# Reading an Interface: A Nanobody on a TfoX N-Terminal Domain

## The starting design and how it sits

The target was a TfoX N-terminal domain-containing protein from Actinomycetes, and the binder was a nanobody. The structures and the binding effects described here were all computed; nothing was measured. Residue numbers run sequentially along each chain as shown.

Target sequence: MAYDEQLAARVRELVPPGTAETRMFGGLAFMVNTHMALSLSGDGLLVRVDDPEAAAARGAEEMRMGERVMTGFMRVPAAALATDDALAGWVGPAVAEAQATPPKVRKTPKTPRRPKGSDKNG

Starting nanobody sequence: QVQLVESGGGLVQAGGSLRLSCAASGRTSNIYAMGWFRQAQGKEREFVATIDFSGGRTYYTNSVKGRFTISRDDATNTVYLQMNSLKPEDTAIYYCAAIDLDRMGDGTDEDSYDYWGQGTQVTVSS

In the starting model, all three binding loops of the nanobody met the target. CDR1 lay near target R68 and T71, where the backbones of T28, S29 and I31 hydrogen-bonded to R68 and the side chain of N30 reached T71. Binder Y32 packed against target M24, F25 and M65. CDR2 gathered around F25: T50, D52 and R57 all packed there, while F53 and S54 lay against M65. CDR3 ran along a stretch of target strands. Its L101 sat among M36, L46, M70 and F73, and its D102 paired with H35, R48 and K104.

The surface was thus a mixture of exposed methionines, one prominent phenylalanine and many basic residues. Each mutant below was built on the current lead, at first the starting design itself, and its mutations were kept only if the calculation favored it.

## CDR3 and the turn of CDR2

The first mutant carried G107E, in CDR3. It was a predicted gain, and G107E became part of the current lead. G107 had offered no side chain and only skirted target F25. E107 packed on F25, and its side chain hydrogen-bonded to the F25 backbone. The binder also shifted: R103 came to pack on target K104, while F53 and S54 let go of M65. The likeliest reason for the gain is the new polar anchor beside F25.

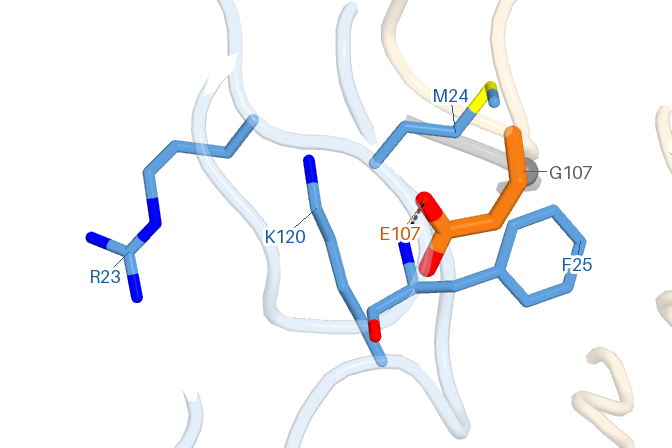
Close-up of G107E, with the old side chain in gray, the new one in orange and target residues R23, M24, F25 and K120 in blue. In every panel, a dashed line is a polar contact in that particular model; the text counts only contacts that most of the models share.

Next came G55N, in the turn of CDR2. The calculation disfavored it, and the current lead stayed as it was. Neither G55 nor N55 held a steady contact with the target, so any effect was indirect. The pose moved, F53 and S54 regained M65, but R57 lost its packing on F25 and D111 its packing on target R106. With contacts both won and lost, the model gives no clear cause.

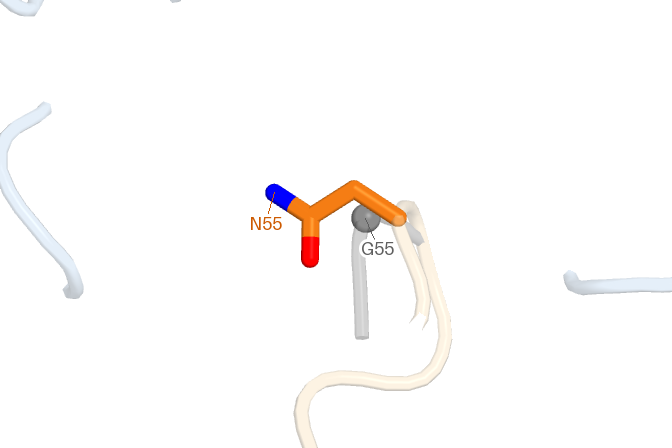
Close-up of G55N, where no target residue is close enough to be drawn.

D102W and D109Q, both in CDR3, were then tried together. The result was a large predicted loss, and neither was kept. D102 had been among the busiest binder residues, hydrogen-bonding to target H35, pairing with M36 backbone to backbone, and forming salt bridges with R48 and K104. D109 had no steady contact. For the mutant, the model could not settle on a reliable placement. Tryptophan is bulky and uncharged, so it could not replace the acid's salt bridges, though the pairing leaves D109Q's share unknown.

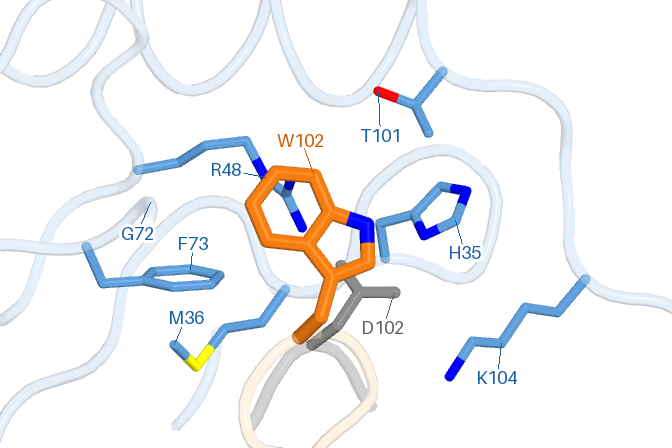
Close-up of D102W laid onto the earlier design's pose, with target residues H35, M36, R48, G72, F73, T101 and K104.

## CDR1 and the middle of CDR3

A33T, in CDR1, changed a small residue packed against target F25. It brought a predicted loss, and A33 remained. T33 still packed on F25, but the binder settled in a shifted pose. Threonine is larger and more polar than alanine, and the spot beside F25 may have little tolerance for either property.

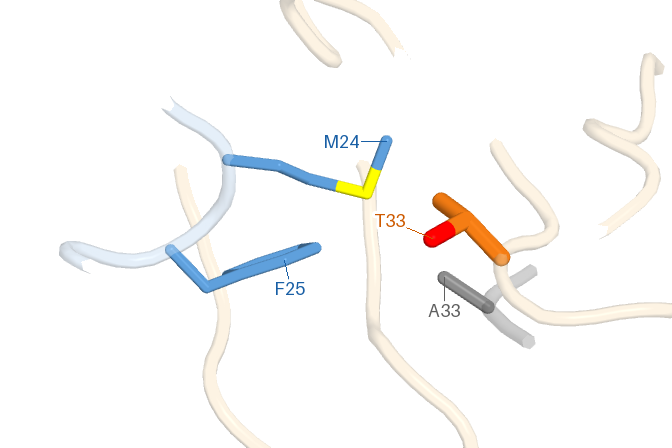
Close-up of A33T, with target residues M24 and F25.

The mutation G105I placed a branched, greasy side chain in the middle of CDR3. It was strongly disfavored by the calculation and was dropped. G105 had lain close to target T22, R23 and M24 without a firm hold on any of them. With isoleucine there, no dependable pose emerged. The simplest inference is bulk: a glycine running this near the target probably leaves little space for a side chain.

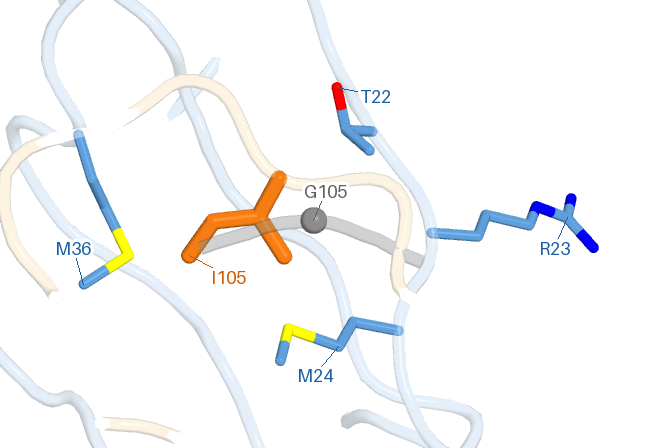
Close-up of G105I, with target residues T22, R23, M24 and M36.

Y32F in CDR1, T50Y in CDR2 and T108I in CDR3 were combined in one mutant. A large predicted loss followed, and the current lead was unchanged. Y32 had packed on target M24, F25 and M65, and T50 on F25, while T108 had touched nothing steadily. The model lost confidence in the placement altogether, so there were no new contacts to read. Y32F removes only a hydroxyl and T50Y adds a whole ring, but the trio cannot show which change did the harm.

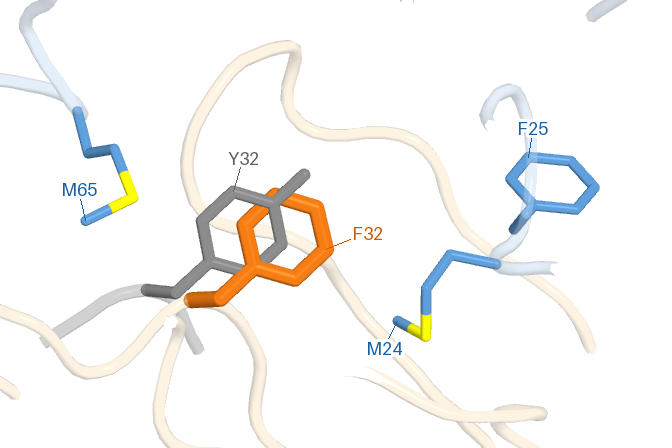
Close-up of Y32F, with target residues M24, F25 and M65.

D102V tested position 102 on its own. Again the predicted loss was large, and D102 stayed. Valine is uncharged and cannot form the salt bridges that D102 made with target R48 and K104, nor the side-chain hydrogen bond to H35. No trustworthy pose was found. Since this mutant changed nothing else, it shows that losing the aspartate was enough for a large predicted loss, most likely because its negative charge faced a basic patch.

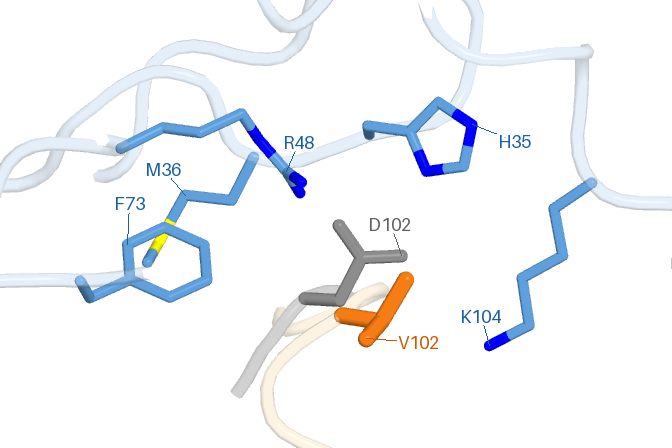
Close-up of D102V, with target residues H35, M36, R48, F73 and K104.

## The tip of CDR3 and its neighbors

The following mutant joined D52S in CDR2 to R103F and M104P in CDR3. It was a predicted gain, and all three mutations entered the current lead. S52 kept the packing of D52 on target F25. R103 had packed on K104 but sat close to R106, another positive charge; F103 packed on T34, H35 and K104 instead. P104 held M104's contacts with M24, A29 and M36 and added M31. Not everything improved, as D102 lost its salt bridge with K104 while gaining a side-chain hydrogen bond to the M36 backbone. Removing a positive charge from a basic neighborhood may have helped, but the three mutations share the credit.

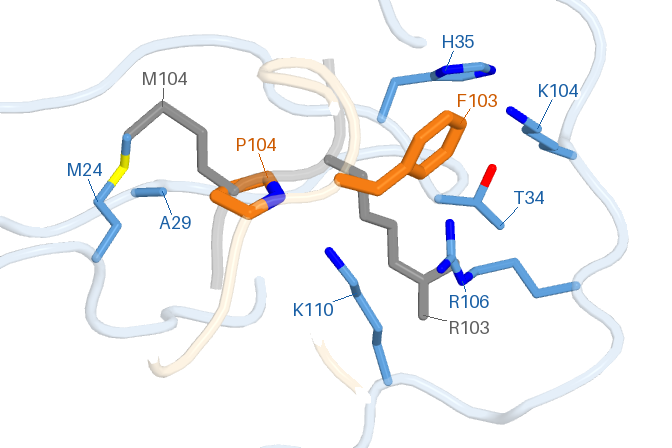
Close-up of R103F and M104P, with target residues M24, A29, T34, H35, K104, R106 and K110.

Y32R, in CDR1, was paired with D114Y, near the end of CDR3. The calculation disfavored the pair strongly, and both were discarded. Y32 had packed on target M24 and F25; R32 kept only M24. Y114 found new partners, packing on K107 and hydrogen-bonding to the V105 backbone. Yet the pose shifted, and A33 and T50 both came away from F25. Arginine is a poor stand-in for an aromatic ring against nonpolar neighbors, which may explain part of the loss, though D114Y's part is not separable.

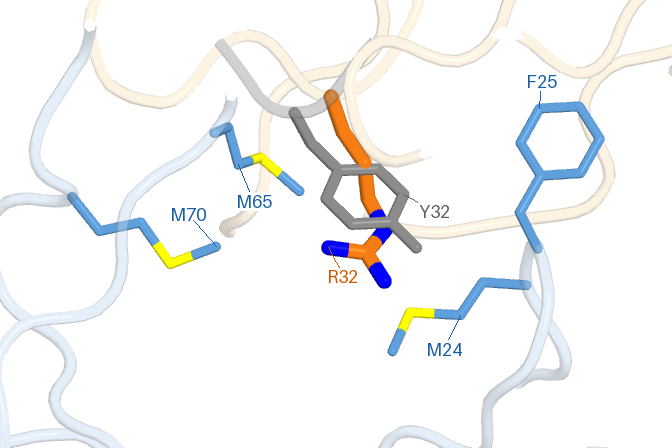
Close-up of Y32R, with target residues M24, F25, M65 and M70.

T28V in CDR1 and F103I in CDR3 came next, as a pair. This was a predicted loss, and the current lead held. V28 kept the backbone hydrogen bond to target R68 and even packed on that residue. I103, by contrast, kept K104 but gave up T34 and H35. Isoleucine lacks the flat aromatic ring of phenylalanine, so weaker coverage at 103 is a reasonable suspicion, not a proven cause.

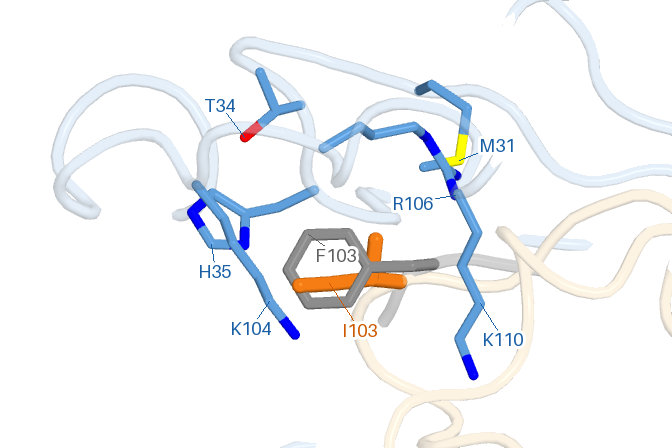
Close-up of F103I, with target residues M31, T34, H35, K104, R106 and K110.

## CDR2 beside F25 and the methionines

R57H in CDR2 was combined with P104L in CDR3. The outcome was a predicted loss, and neither mutation was carried forward. R57 had packed on target F25 and hydrogen-bonded to its backbone, whereas H57 only grazed M1 and F25. L104 kept M24 and M36 but lost A29 and M31. Reduced packing at both sites fits the result, without dividing the blame between them.

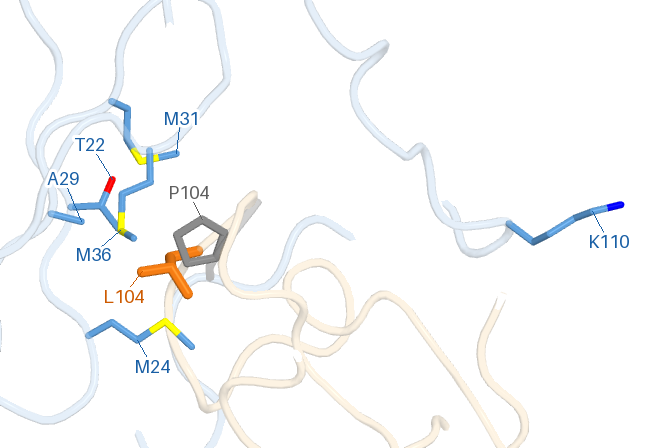
Close-up of P104L, with target residues T22, M24, A29, M31, M36 and K110.

Position 57 was changed again in R57Y, this time alongside S112H in CDR3. The calculation disfavored this mutant too, and the current lead was retained. Y57 still packed on target F25 but made no hydrogen bond to its backbone. S112 had come only loosely near K110, and H112 made no steady contact. These small differences do not settle why the mutant fell behind.

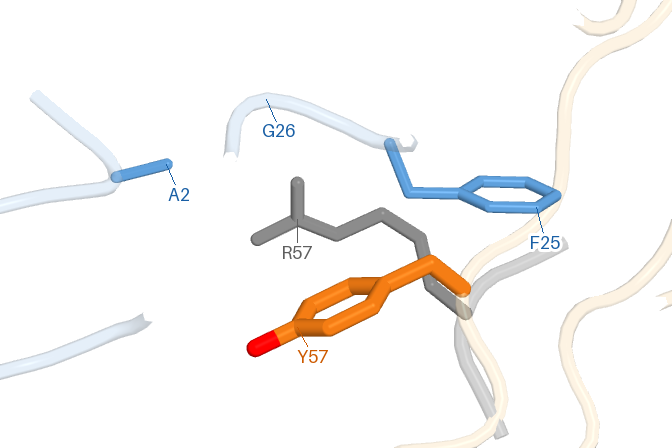
Close-up of R57Y, with target residues A2, F25 and G26.

S54L and R57I altered two CDR2 positions together. They gave a predicted gain, and both were kept. S54 had hovered near target M63 and M65; L54 packed firmly on M63. I57 kept the packing on F25 but, like Y57, lacked the hydrogen bond, so that bond was evidently not essential in the model. Leucine is larger and more nonpolar than serine, which should suit a methionine neighbor, although R57I may have contributed as well.

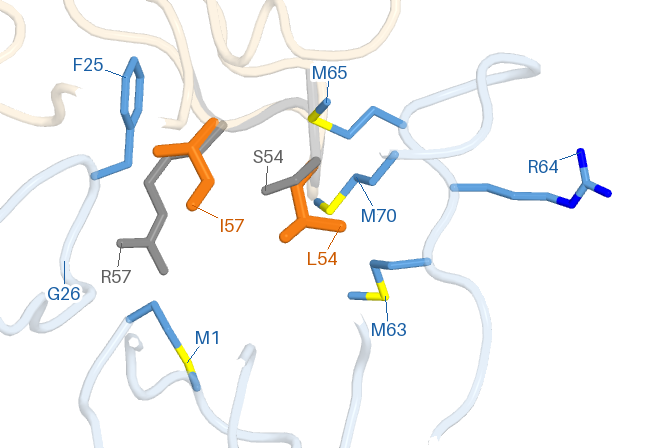
Close-up of S54L and R57I, with target residues M1, F25, G26, M63, R64, M65 and M70.

F53W was then introduced with G55N, the same glycine replacement tried earlier on its own. The pair was favored by the calculation, and both mutations joined the current lead. W53 packed on target M65, as F53 had. N55 now came near M1, F25 and S41 without gripping them, and L54 moved from M63 to M65. The S29 backbone hydrogen bond to R68 was lost. A larger aromatic surface against M65 is a plausible source of the gain, but the pair does not isolate it.

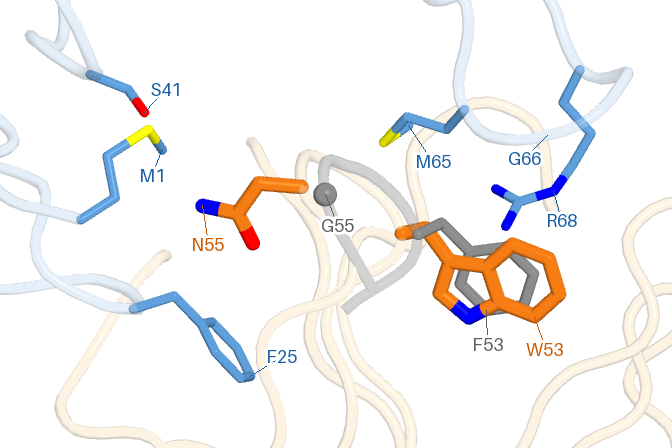
Close-up of F53W and G55N, with target residues M1, F25, S41, M65, G66 and R68.

I51L and S52Y were placed side by side in CDR2. The predicted loss was large, and both were rejected. On paper Y52 looked useful: it packed on target F25 and its side chain hydrogen-bonded to the F25 backbone. But Y32, A33 and T50 all lost their packing on F25. The bulky tyrosine may have crowded out its neighbors, though I51L was also present.

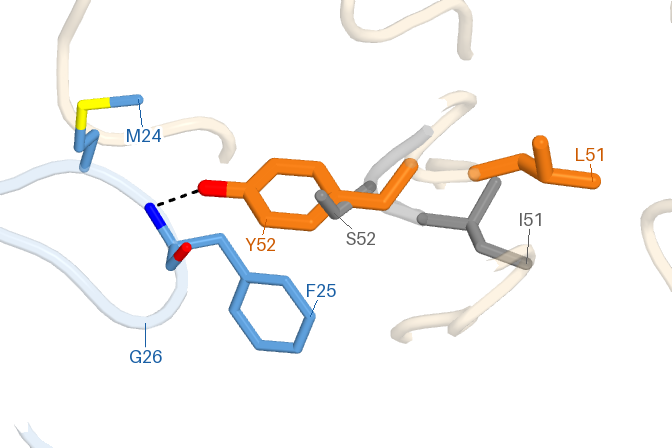
Close-up of I51L and S52Y, with target residues M24, F25 and G26.

L54P was tested alone. It was a predicted loss, and L54 stayed. P54 packed on both target M63 and M65, where L54 had packed only on M65, so the number of partners does not explain the outcome. The I31 backbone also lost its hydrogen bond to R68. Proline stiffens the backbone, and that may have cost more than the extra contact returned.

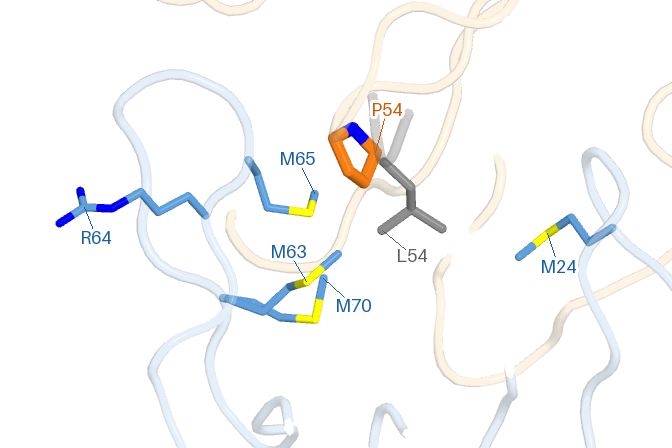
Close-up of L54P, with target residues M24, M63, R64, M65 and M70.

## Across CDR2 and CDR3

I57A trimmed the side chain at position 57. The calculation saw essentially no change, and the current lead kept I57. Isoleucine had packed on target M1 and F25, while alanine only brushed F25. Elsewhere, F103 lost its packing on T34. The near tie suggests that the extra bulk of I57 added little to predicted binding.

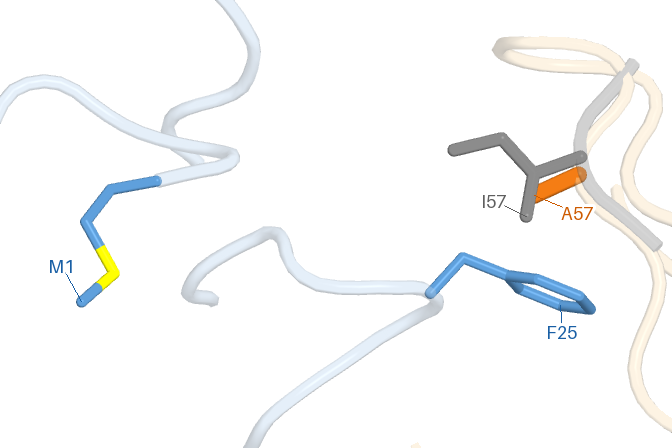
Close-up of I57A, with target residues M1 and F25.

W53F in CDR2 was joined by F103Y and D109G in CDR3. The mutant was a predicted loss and was not adopted. F53 still packed on target M65. Y103 kept T34 and gained M31 but lost H35 and K104. D109, which in this lead formed a salt bridge with K116, was replaced by a glycine that touched nothing. Loss of that charge pairing fits the result, but three mutations changed at once.

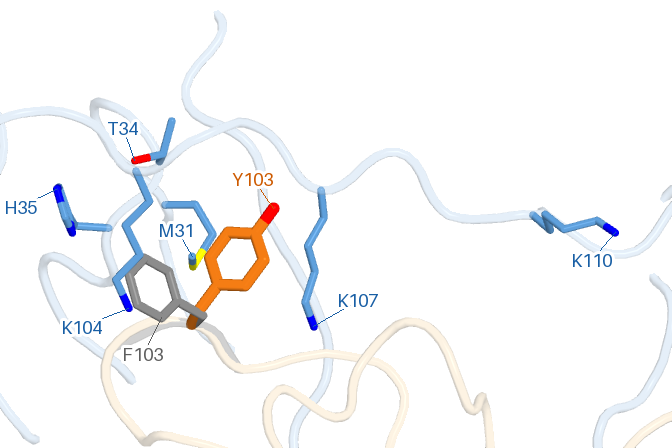
Close-up of F103Y, with target residues M31, T34, H35, K104, K107 and K110.

The overall best design was therefore the lead carrying G107E, D52S, R103F, M104P, S54L, R57I, F53W and G55N. Compared with the starting design, it represented a large predicted gain.

Final nanobody sequence: QVQLVESGGGLVQAGGSLRLSCAASGRTSNIYAMGWFRQAQGKEREFVATISWLNGITYYTNSVKGRFTISRDDATNTVYLQMNSLKPEDTAIYYCAAIDLDFPGDETDEDSYDYWGQGTQVTVSS

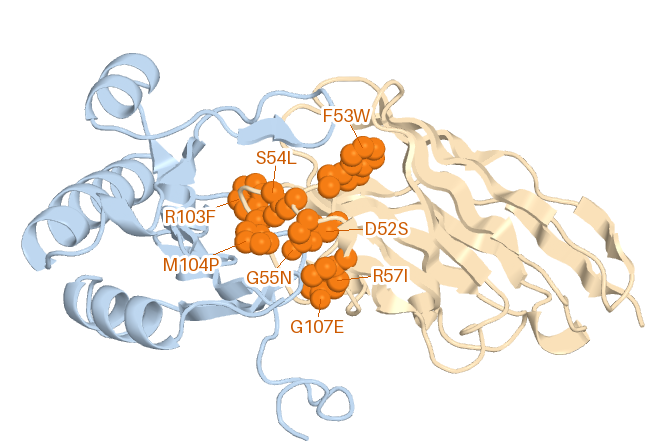
The whole final complex, with the target in pale blue, the binder in pale orange and the side chains that differ from the start as orange spheres.

## What this target wants from a binder

The predictions favor an acid at binder position 102 above all. Beside target H35, R48 and the M36 backbone, aspartate was preferred to valine on its own, and to tryptophan in a pair. Glutamate at 107 is the clearest single improvement, adding a side-chain hydrogen bond to the F25 backbone. Aspartate at 109 may help through K116, but it was never replaced alone.

Around F25 and M24, the calculations favor a careful fit. Tyrosine at 32, alanine at 33 and serine at 52 served the final design. Threonine at 33 was disfavored by itself, while the evidence against phenylalanine or arginine at 32, and against tyrosine at 52, comes from combined mutants. At 57, isoleucine and alanine were nearly equal, so a modest nonpolar side chain appears sufficient.

Near M63 and M65, leucine at 54 was preferred to proline, and tryptophan at 53 belonged to the best combination. Asparagine at 55 was disfavored early but accepted beside W53, so its value seems to depend on its surroundings. At the CDR3 tip, phenylalanine at 103 and proline at 104 are the favored choices, although their replacements were always tested with other changes. Glycine at 105 should be left alone, at least where isoleucine is the alternative.

The main things to avoid are removing the acid at 102, adding bulk where the loop runs close to the target, and judging a mutation by its new contacts alone. Y52 gained a hydrogen bond and P54 an extra partner, yet both mutants were predicted to bind less well.